# Designing a minibinder for an ASCH domain-containing protein from Novosphingobium

Target: MKALTVHQPFASLIMAGAKPYEFRSWRPHAAMIGQRVVIHASSRKISKPLAADLFVAVRDQALSSIVTATLDPAKALPVLARAWEPAGEPLPLSAGLGTVIIGQPIPAQEVADAPGLPLAEGEQDLWAWPMLDVQRWTQPAPESGAQRFWHWTRS

Starting binder: MDEKLKKRVEKVAKDYLEEYEKKGNKYAQLIAKALLAYGDYVFEKMKDGEIKNLEGLEKLLDYFENQ

Backbone model:
């Protein structure tokens, strides 16, 4: 099975069912469309300013990016609150969190057209990858990540 | 009582807004907005029974009061 490494809080947002699209500047290879992949949280800690900014944007519906505009607020806010709280249990890092099926990628503009959100300069060339059939594991599986798709071992 | 903690949230947020006004620190403005929004979120979730206690909010306030 292949894995895809995603930075927090976005890996946990996918696994909570709050983030229906992963946005990348590249398309998955055609053979990966419809395949089940592991969502792996990178080793990168989320910055507290970024976590606060995402929380406020979603909480107040001040939606200035395609990423925040496509989140489900009810499912996203608990994850973002946990990411921002310095004393809470942190989001998992360097670990597989569960699996999704990769849907047919669409241009980010097509996702933005529904809410009428103008894309920012850096968003115009993105592809939205549908994150389908989310299956969250009860415990994260510790593992180092890699770029693009990589082989998930059974270790 | 939740009123005491709500006033504490407002005070810490006000202190960060004063820092923004005095020094132009944009990060302090973001923290003030985030504290107010997070406080409202926590109190709503307490009412809904989804949050059982206020320890997380208290620890967050301790963190920002000691900066």
């Amino acid at each position: 099975m292949k894995a895809l490494t995603v930075h927090q809080p976005f890996a946990s947002l996918i696994m909570a069912g709050a983030k229906p699209y992963e946005f990348r500047s590249w398309r998955p290879h055609a053979a990966m469309i419809g395949q089940r992949v592991v969502i792996h949280a990178s080793s990168r800690k989320i910055s507290k300013p970024l976590a606060a900014d995402l929380f406020v944007a979603v909480r107040d519906q001040a939606l200035s990016s395609i990423v925040t505009a496509t989140l489900d607020p009810a499912k996203a806010l608990p994850v973002l609150a946990r990411a921002w709280e310095p004393a809470g249990e942190p989001l998992p890092l360097s670990a597989g969190l569960g699996t999704v099926i990769i849907g047919q990628p669409i241009p980010a503009q097509e996702v933005a057209d529904a809410p009428g959100l103008p894309l920012a300069e850096g968003e115009q060339d993105l592809w939205a990858w549908p994150m389908l059939d989310v299956q969250r594991w009860t415990q994260p599986a510790p593992e180092s990540g890699a770029q693009r798709f990589w082989h998930w071992t059974r270790s | 009582m939740d009123e005491k903690l709500k006033k504490r949230v407002e005070k810490v947020a006000k202190d960060y807004l004063e820092e923004y006004e005095k020094k132009g620190n944009k990060y302090a403005q973001l923290i003030a907005k985030a504290l107010l929004a997070y406080g409202d979120y926590v109190f709503e979730k307490m009412k809904d029974g989804e949050i059982k206690n206020l320890e997380g909010l208290e620890k967050l306030l301790d963190y920002f009061e000691n900066q």

Every structure and binding outcome here is a computational prediction, and none comes from an experiment.

## The binder's second helix

What happens when binder Leu30, early in the second helix, is changed to His?

Result: The mutant is predicted to bind more weakly than the baseline, the best design so far, which here is the starting binder. Neither docks reliably, so contacts cannot explain the loss.

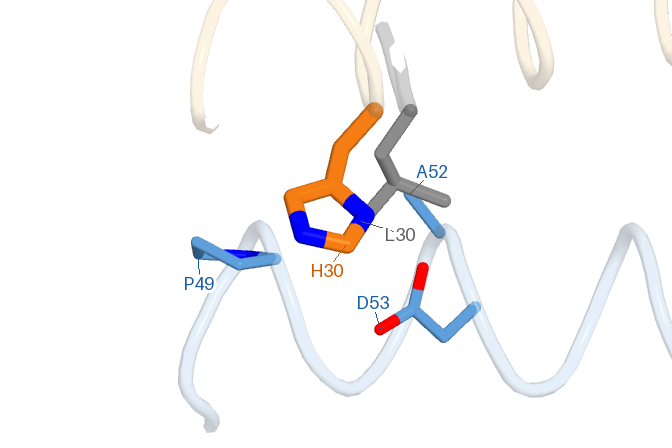
Leu30 to His near target Pro49, Ala52 and Asp53, with the old side chain gray, the new one orange and target residues blue. Here and below, any dashes link polar atoms that lie close in one sampled model; the description keeps to bonds found in a majority of the models.

How does Ala34 to Leu, one turn along, affect the binder?

Result: Predicted affinity is about the same. The larger hydrophobic side chain leaves the docking uncertain, and Ala34 stays.

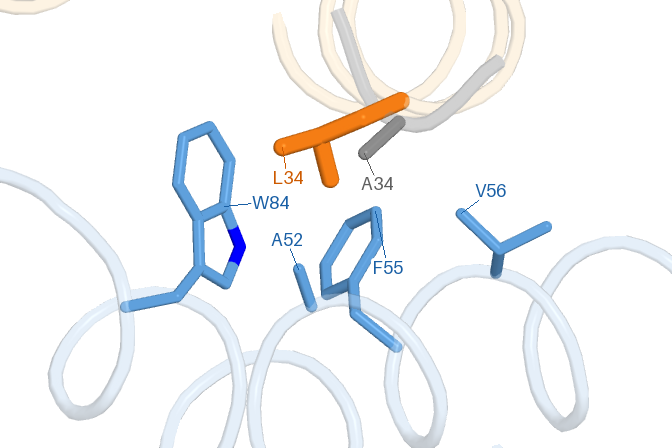
Ala34 to Leu, with target Ala52, Phe55, Val56 and Trp84.

What does replacing binder Tyr41 with Met do?

Result: It is predicted to weaken binding. A flexible chain replaces the aromatic ring, but neither design has dependable contacts to compare.

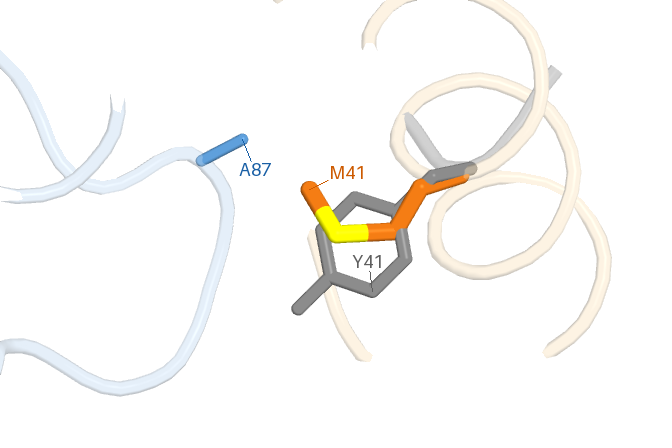
Tyr41 to Met near target Ala87, with the old binder laid onto the new pose.

What about Glu44 to Gln, late in the same helix?

Result: Predicted binding is essentially unchanged. Removing the charge while keeping the shape does not settle the binder's position, and Glu44 is retained.

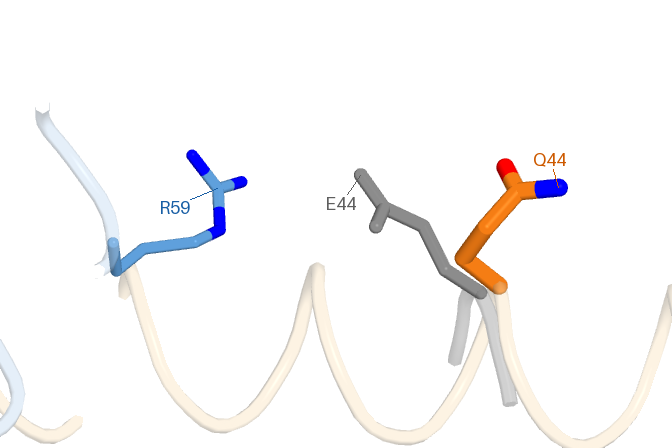
Glu44 to Gln, with target Arg59.

How does the binder fare with Tyr41 to Ala?

Result: This mutant is a poorer predicted binder. Only a methyl group remains, and the docking is still too uncertain to show what is lost.

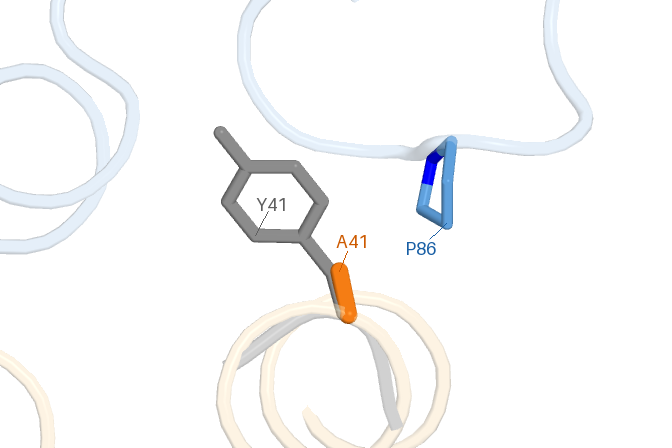
Tyr41 to Ala near target Pro86, with the old binder laid onto the new pose.

And with Tyr41 to Val?

Result: Predicted affinity is lower, again without a trustworthy pose. Met, Ala and Val all fall short, suggesting that this position benefits from tyrosine's ring or hydroxyl.

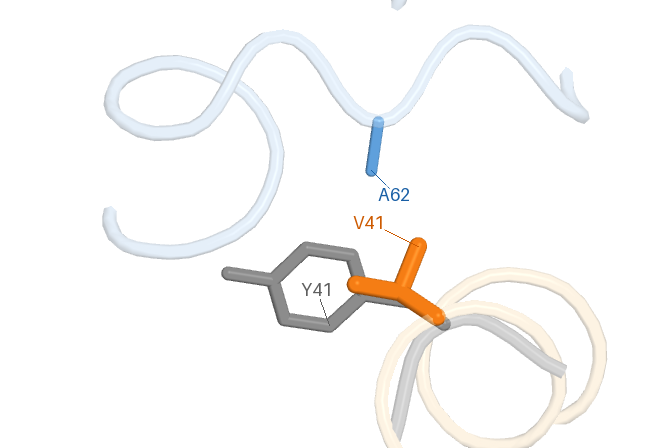
Tyr41 to Val near target Ala62, with the old binder laid onto the new pose.

What follows from changing binder Leu30 to Glu?

Result: The mutant is predicted to bind more weakly. Its placement is unresolved, but since both His and Glu lose to Leu, the position may prefer a nonpolar side chain.

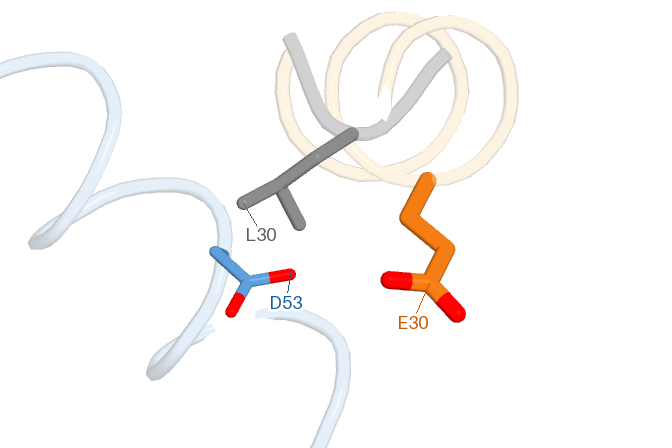
Leu30 to Glu near target Asp53, with the old binder laid onto the new pose.

What is the effect of Ala37 to Ser, midway along the helix?

Result: The replacement is predicted to strengthen binding, and this mutant becomes the baseline. The binder now has a well-defined pose, in which Ser37 forms a hydrogen bond to target Asp60. Alanine has no hydroxyl to offer that carboxylate, so the new bond plausibly helps fix the helix in place.

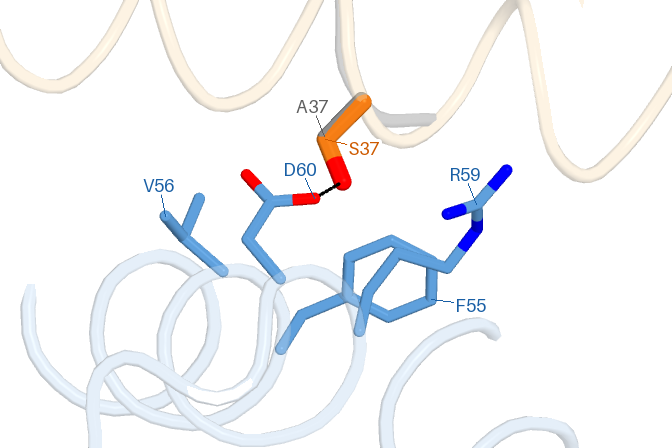
Ala37 to Ser, with target Phe55, Val56, Arg59 and Asp60.

## The interface around target Arg59 and Pro49

What happens with binder Asp40 to Trp, a turn beyond Ser37?

Result: Predicted affinity is much lower. Asp40 only grazes target Arg59 in the baseline, yet with Trp the binder no longer docks reliably. A bulky, neutral ring may suit this spot less than a small acid that complements the arginine's charge.

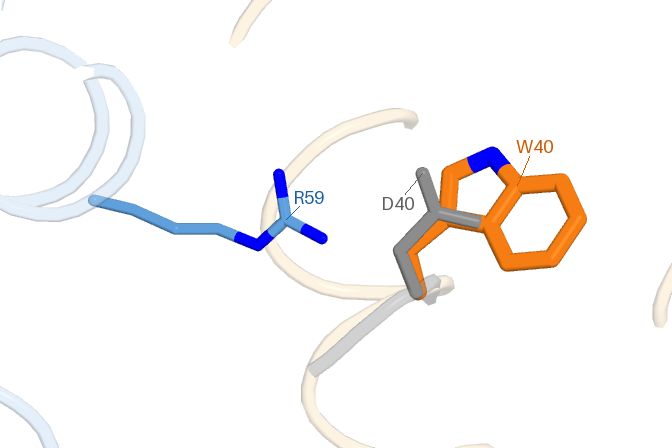
Asp40 to Trp, with target Arg59.

How does Tyr27 to Phe, near the start of the second helix, compare?

Result: It makes a poorer predicted binder. Tyr27 rests against target Pro49, whereas the mutant's pose is uncertain. Only the hydroxyl is removed, and no hydrogen bond is seen that would explain its value.

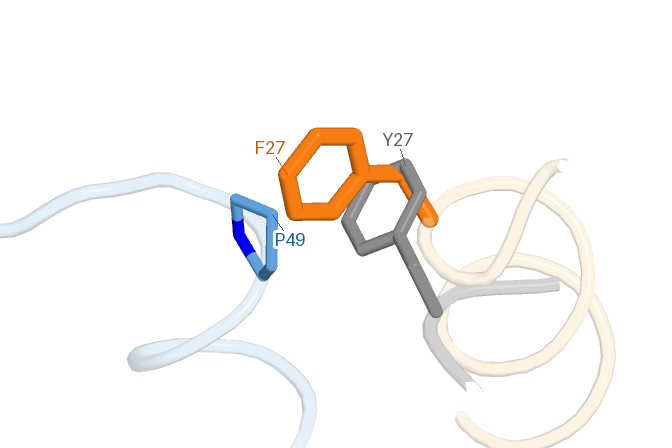
Tyr27 to Phe, with target Pro49.

## The two helices and target residues 49 to 86

What does Gly56 to Arg, in the binder's third helix, do?

Result: The mutant is predicted to bind more tightly and becomes the baseline, carrying Ser37 with it. Gly56 hardly reaches target Glu85, while Arg56 lies against it and forms a salt bridge. Binder Asp40 also gains a salt bridge with target Arg59. These attractions appear to outweigh any repulsion between Arg56 and the nearby target Arg82.

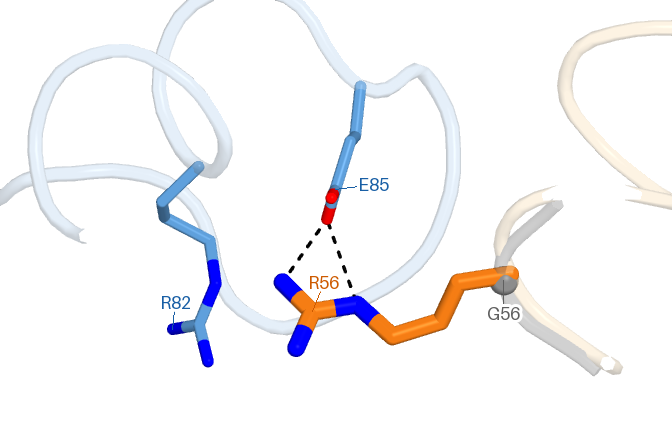
Gly56 to Arg, with target Arg82 and Glu85.

What if binder Leu30 is replaced with its isomer, Ile?

Result: Weaker binding is predicted. Leu30 nestles against target Pro49, Ala52 and Asp53, but Ile30 misses Ala52, and the salt bridge from binder Asp40 to target Arg59 disappears. Taken with His and Glu, this suggests that leucine's shape matters as well as its nonpolar character.

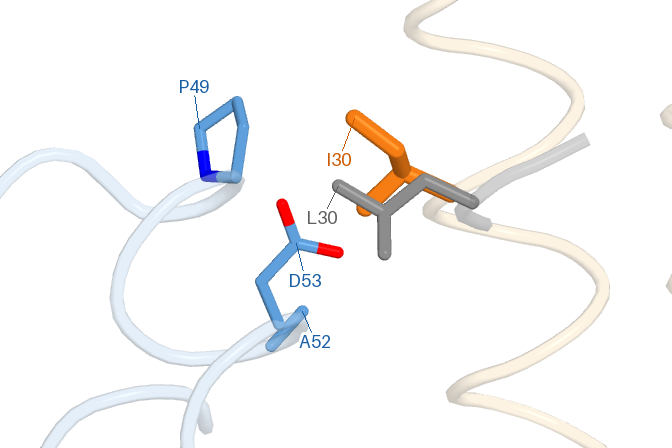
Leu30 to Ile, with target Pro49, Ala52 and Asp53.

How does the binder respond to Leu60 to Phe in the third helix?

Result: The replacement is predicted to weaken binding greatly. Phe60 touches target Trp84, Glu85 and Pro86, just as Leu60 does. However, binder Leu35 loses contact with target Trp84, and binder Asp40 loses its salt bridge with target Arg59. The larger ring may push the second helix out of position.

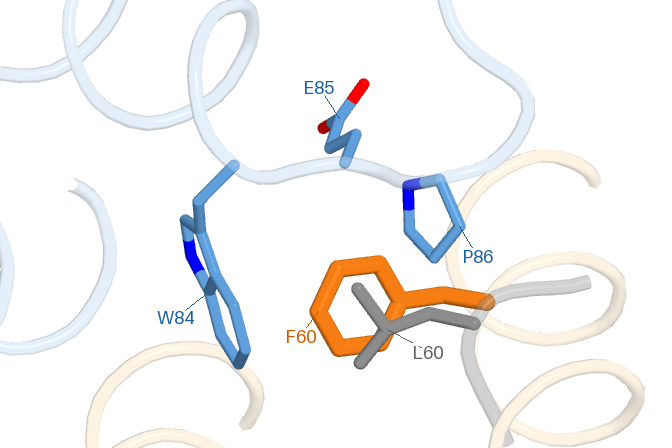
Leu60 to Phe, with target Trp84, Glu85 and Pro86.

What comes of Tyr38 to Leu, in the middle of the second helix?

Result: This is a far poorer predicted binder. Tyr38 sits against target Phe55, Ala81, Trp84 and Glu85, and makes a hydrogen bond to Glu85. Leucine supplies neither the broad ring nor the hydroxyl, which probably explains why the mutant has no settled pose.

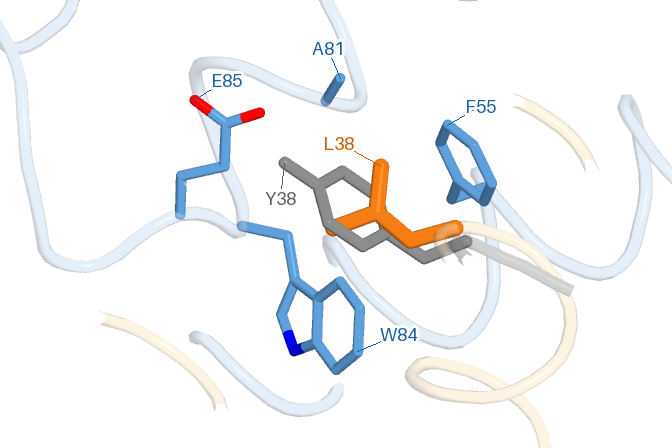
Tyr38 to Leu beside target Phe55, Ala81, Trp84 and Glu85, with the mutant laid onto the earlier design's pose.

What about binder Leu60 to Val?

Result: Predicted affinity is much higher, and Val60 joins Ser37 and Arg56 in the baseline. Valine meets the same target residues as leucine, Trp84, Glu85 and Pro86, so the contacts alone do not explain the gain. Given the loss with Phe, space here is probably tight, and a smaller side chain may let the helices sit more comfortably on the target.

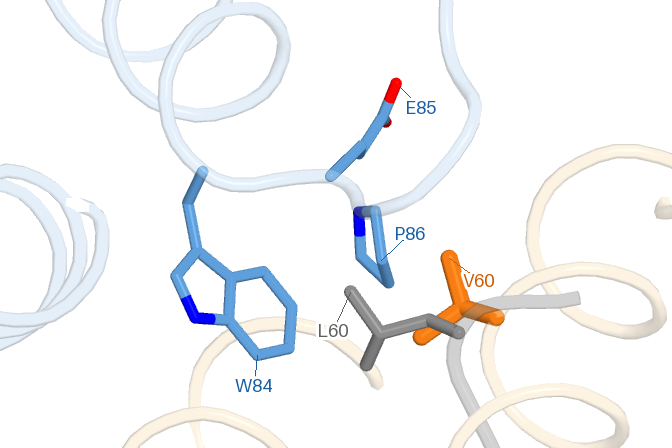
Leu60 to Val, with target Trp84, Glu85 and Pro86.

How does Tyr38 to Leu fare in a binder that carries Val60?

Result: The mutant is predicted to bind far more weakly. Tyrosine's contacts with target Phe55, Ala81, Trp84 and Glu85 are lost, including the hydrogen bond. The binder adopts another pose, with Leu38 against target Leu132. Large losses in both backgrounds suggest that Tyr38 anchors the interface.

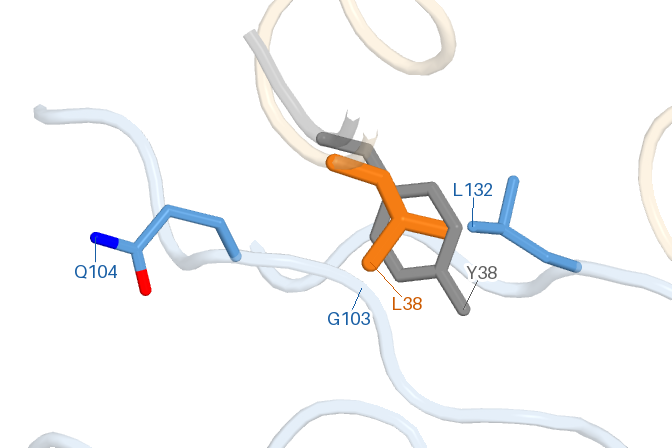
Tyr38 to Leu near target Gly103, Gln104 and Leu132, with the old binder laid onto the new pose.

What does Ile31 to Met, early in the second helix, do to the binder?

Result: There is little change in predicted affinity, so Ile31 stays. Ile31 has no consistent target contact, while the longer Met31 reaches target Lys48 and Trp84. Binder Lys33 and Ala34 also gain contacts with target Val56 and Ala52, respectively. In exchange, target Arg59 loses its packing against binder Ser37 and its salt bridge with binder Asp40, so gains and losses may cancel.

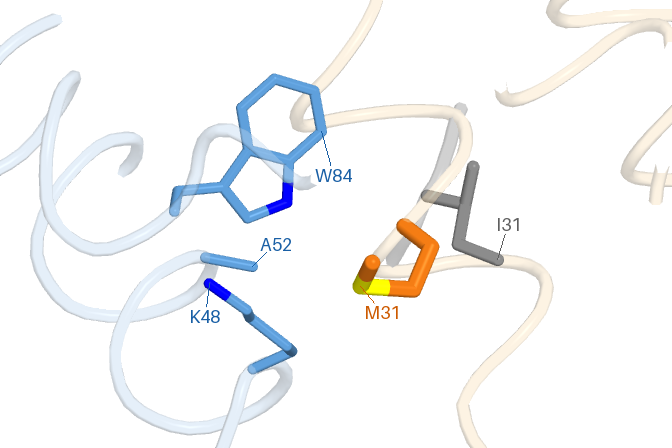
Ile31 to Met, with target Lys48, Ala52 and Trp84.

## The whole interface

The best design combines Ala37 to Ser, Gly56 to Arg and Leu60 to Val. It has a well-defined modelled interface and is predicted to bind far more tightly than the starting binder.

Final binder: MDEKLKKRVEKVAKDYLEEYEKKGNKYAQLIAKALLSYGDYVFEKMKDGEIKNLERLEKVLDYFENQ

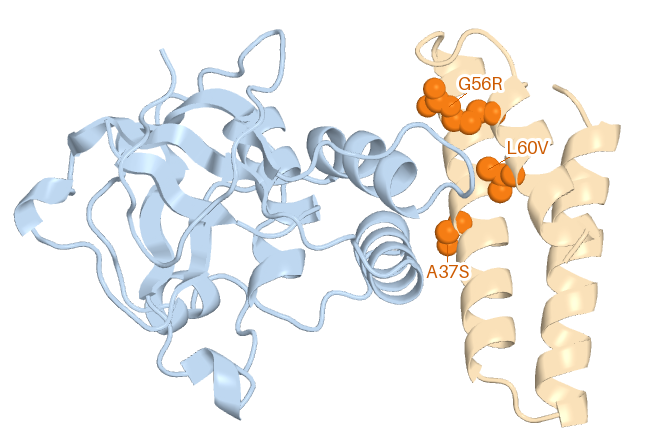
The final complex, with the target pale blue, the binder pale orange and the side chains that differ from the start as orange spheres.

What does this target want from a binder?

The predictions favor tyrosine at binder position 38, packing among target Phe55, Ala81, Trp84 and Glu85 and hydrogen bonding to Glu85. They favor a compact hydrophobic residue, Val, at binder position 60, against target Trp84, Glu85 and Pro86. Binder Ala34, Leu35, Tyr63 and Phe64 complete the packing around target Trp84 and Pro86. Elsewhere, the preferred binder residues are Tyr27 and Leu30 on target Pro49, and Tyr41 against target Phe55, Arg59 and Leu77.

Among polar contacts, the predictions favor a small hydrogen bond donor at binder position 37 for target Asp60, arginine at 56 for target Glu85, and an acid at 40 for target Arg59. Binder Glu44 also pairs with that arginine, although its charge makes little difference when tested in the starting design.

The replacements to avoid, according to the predictions, are bulky aromatics at binder positions 40 and 60, His, Glu or Ile at 30, Phe at 27, and aliphatic side chains in place of Tyr38 or Tyr41.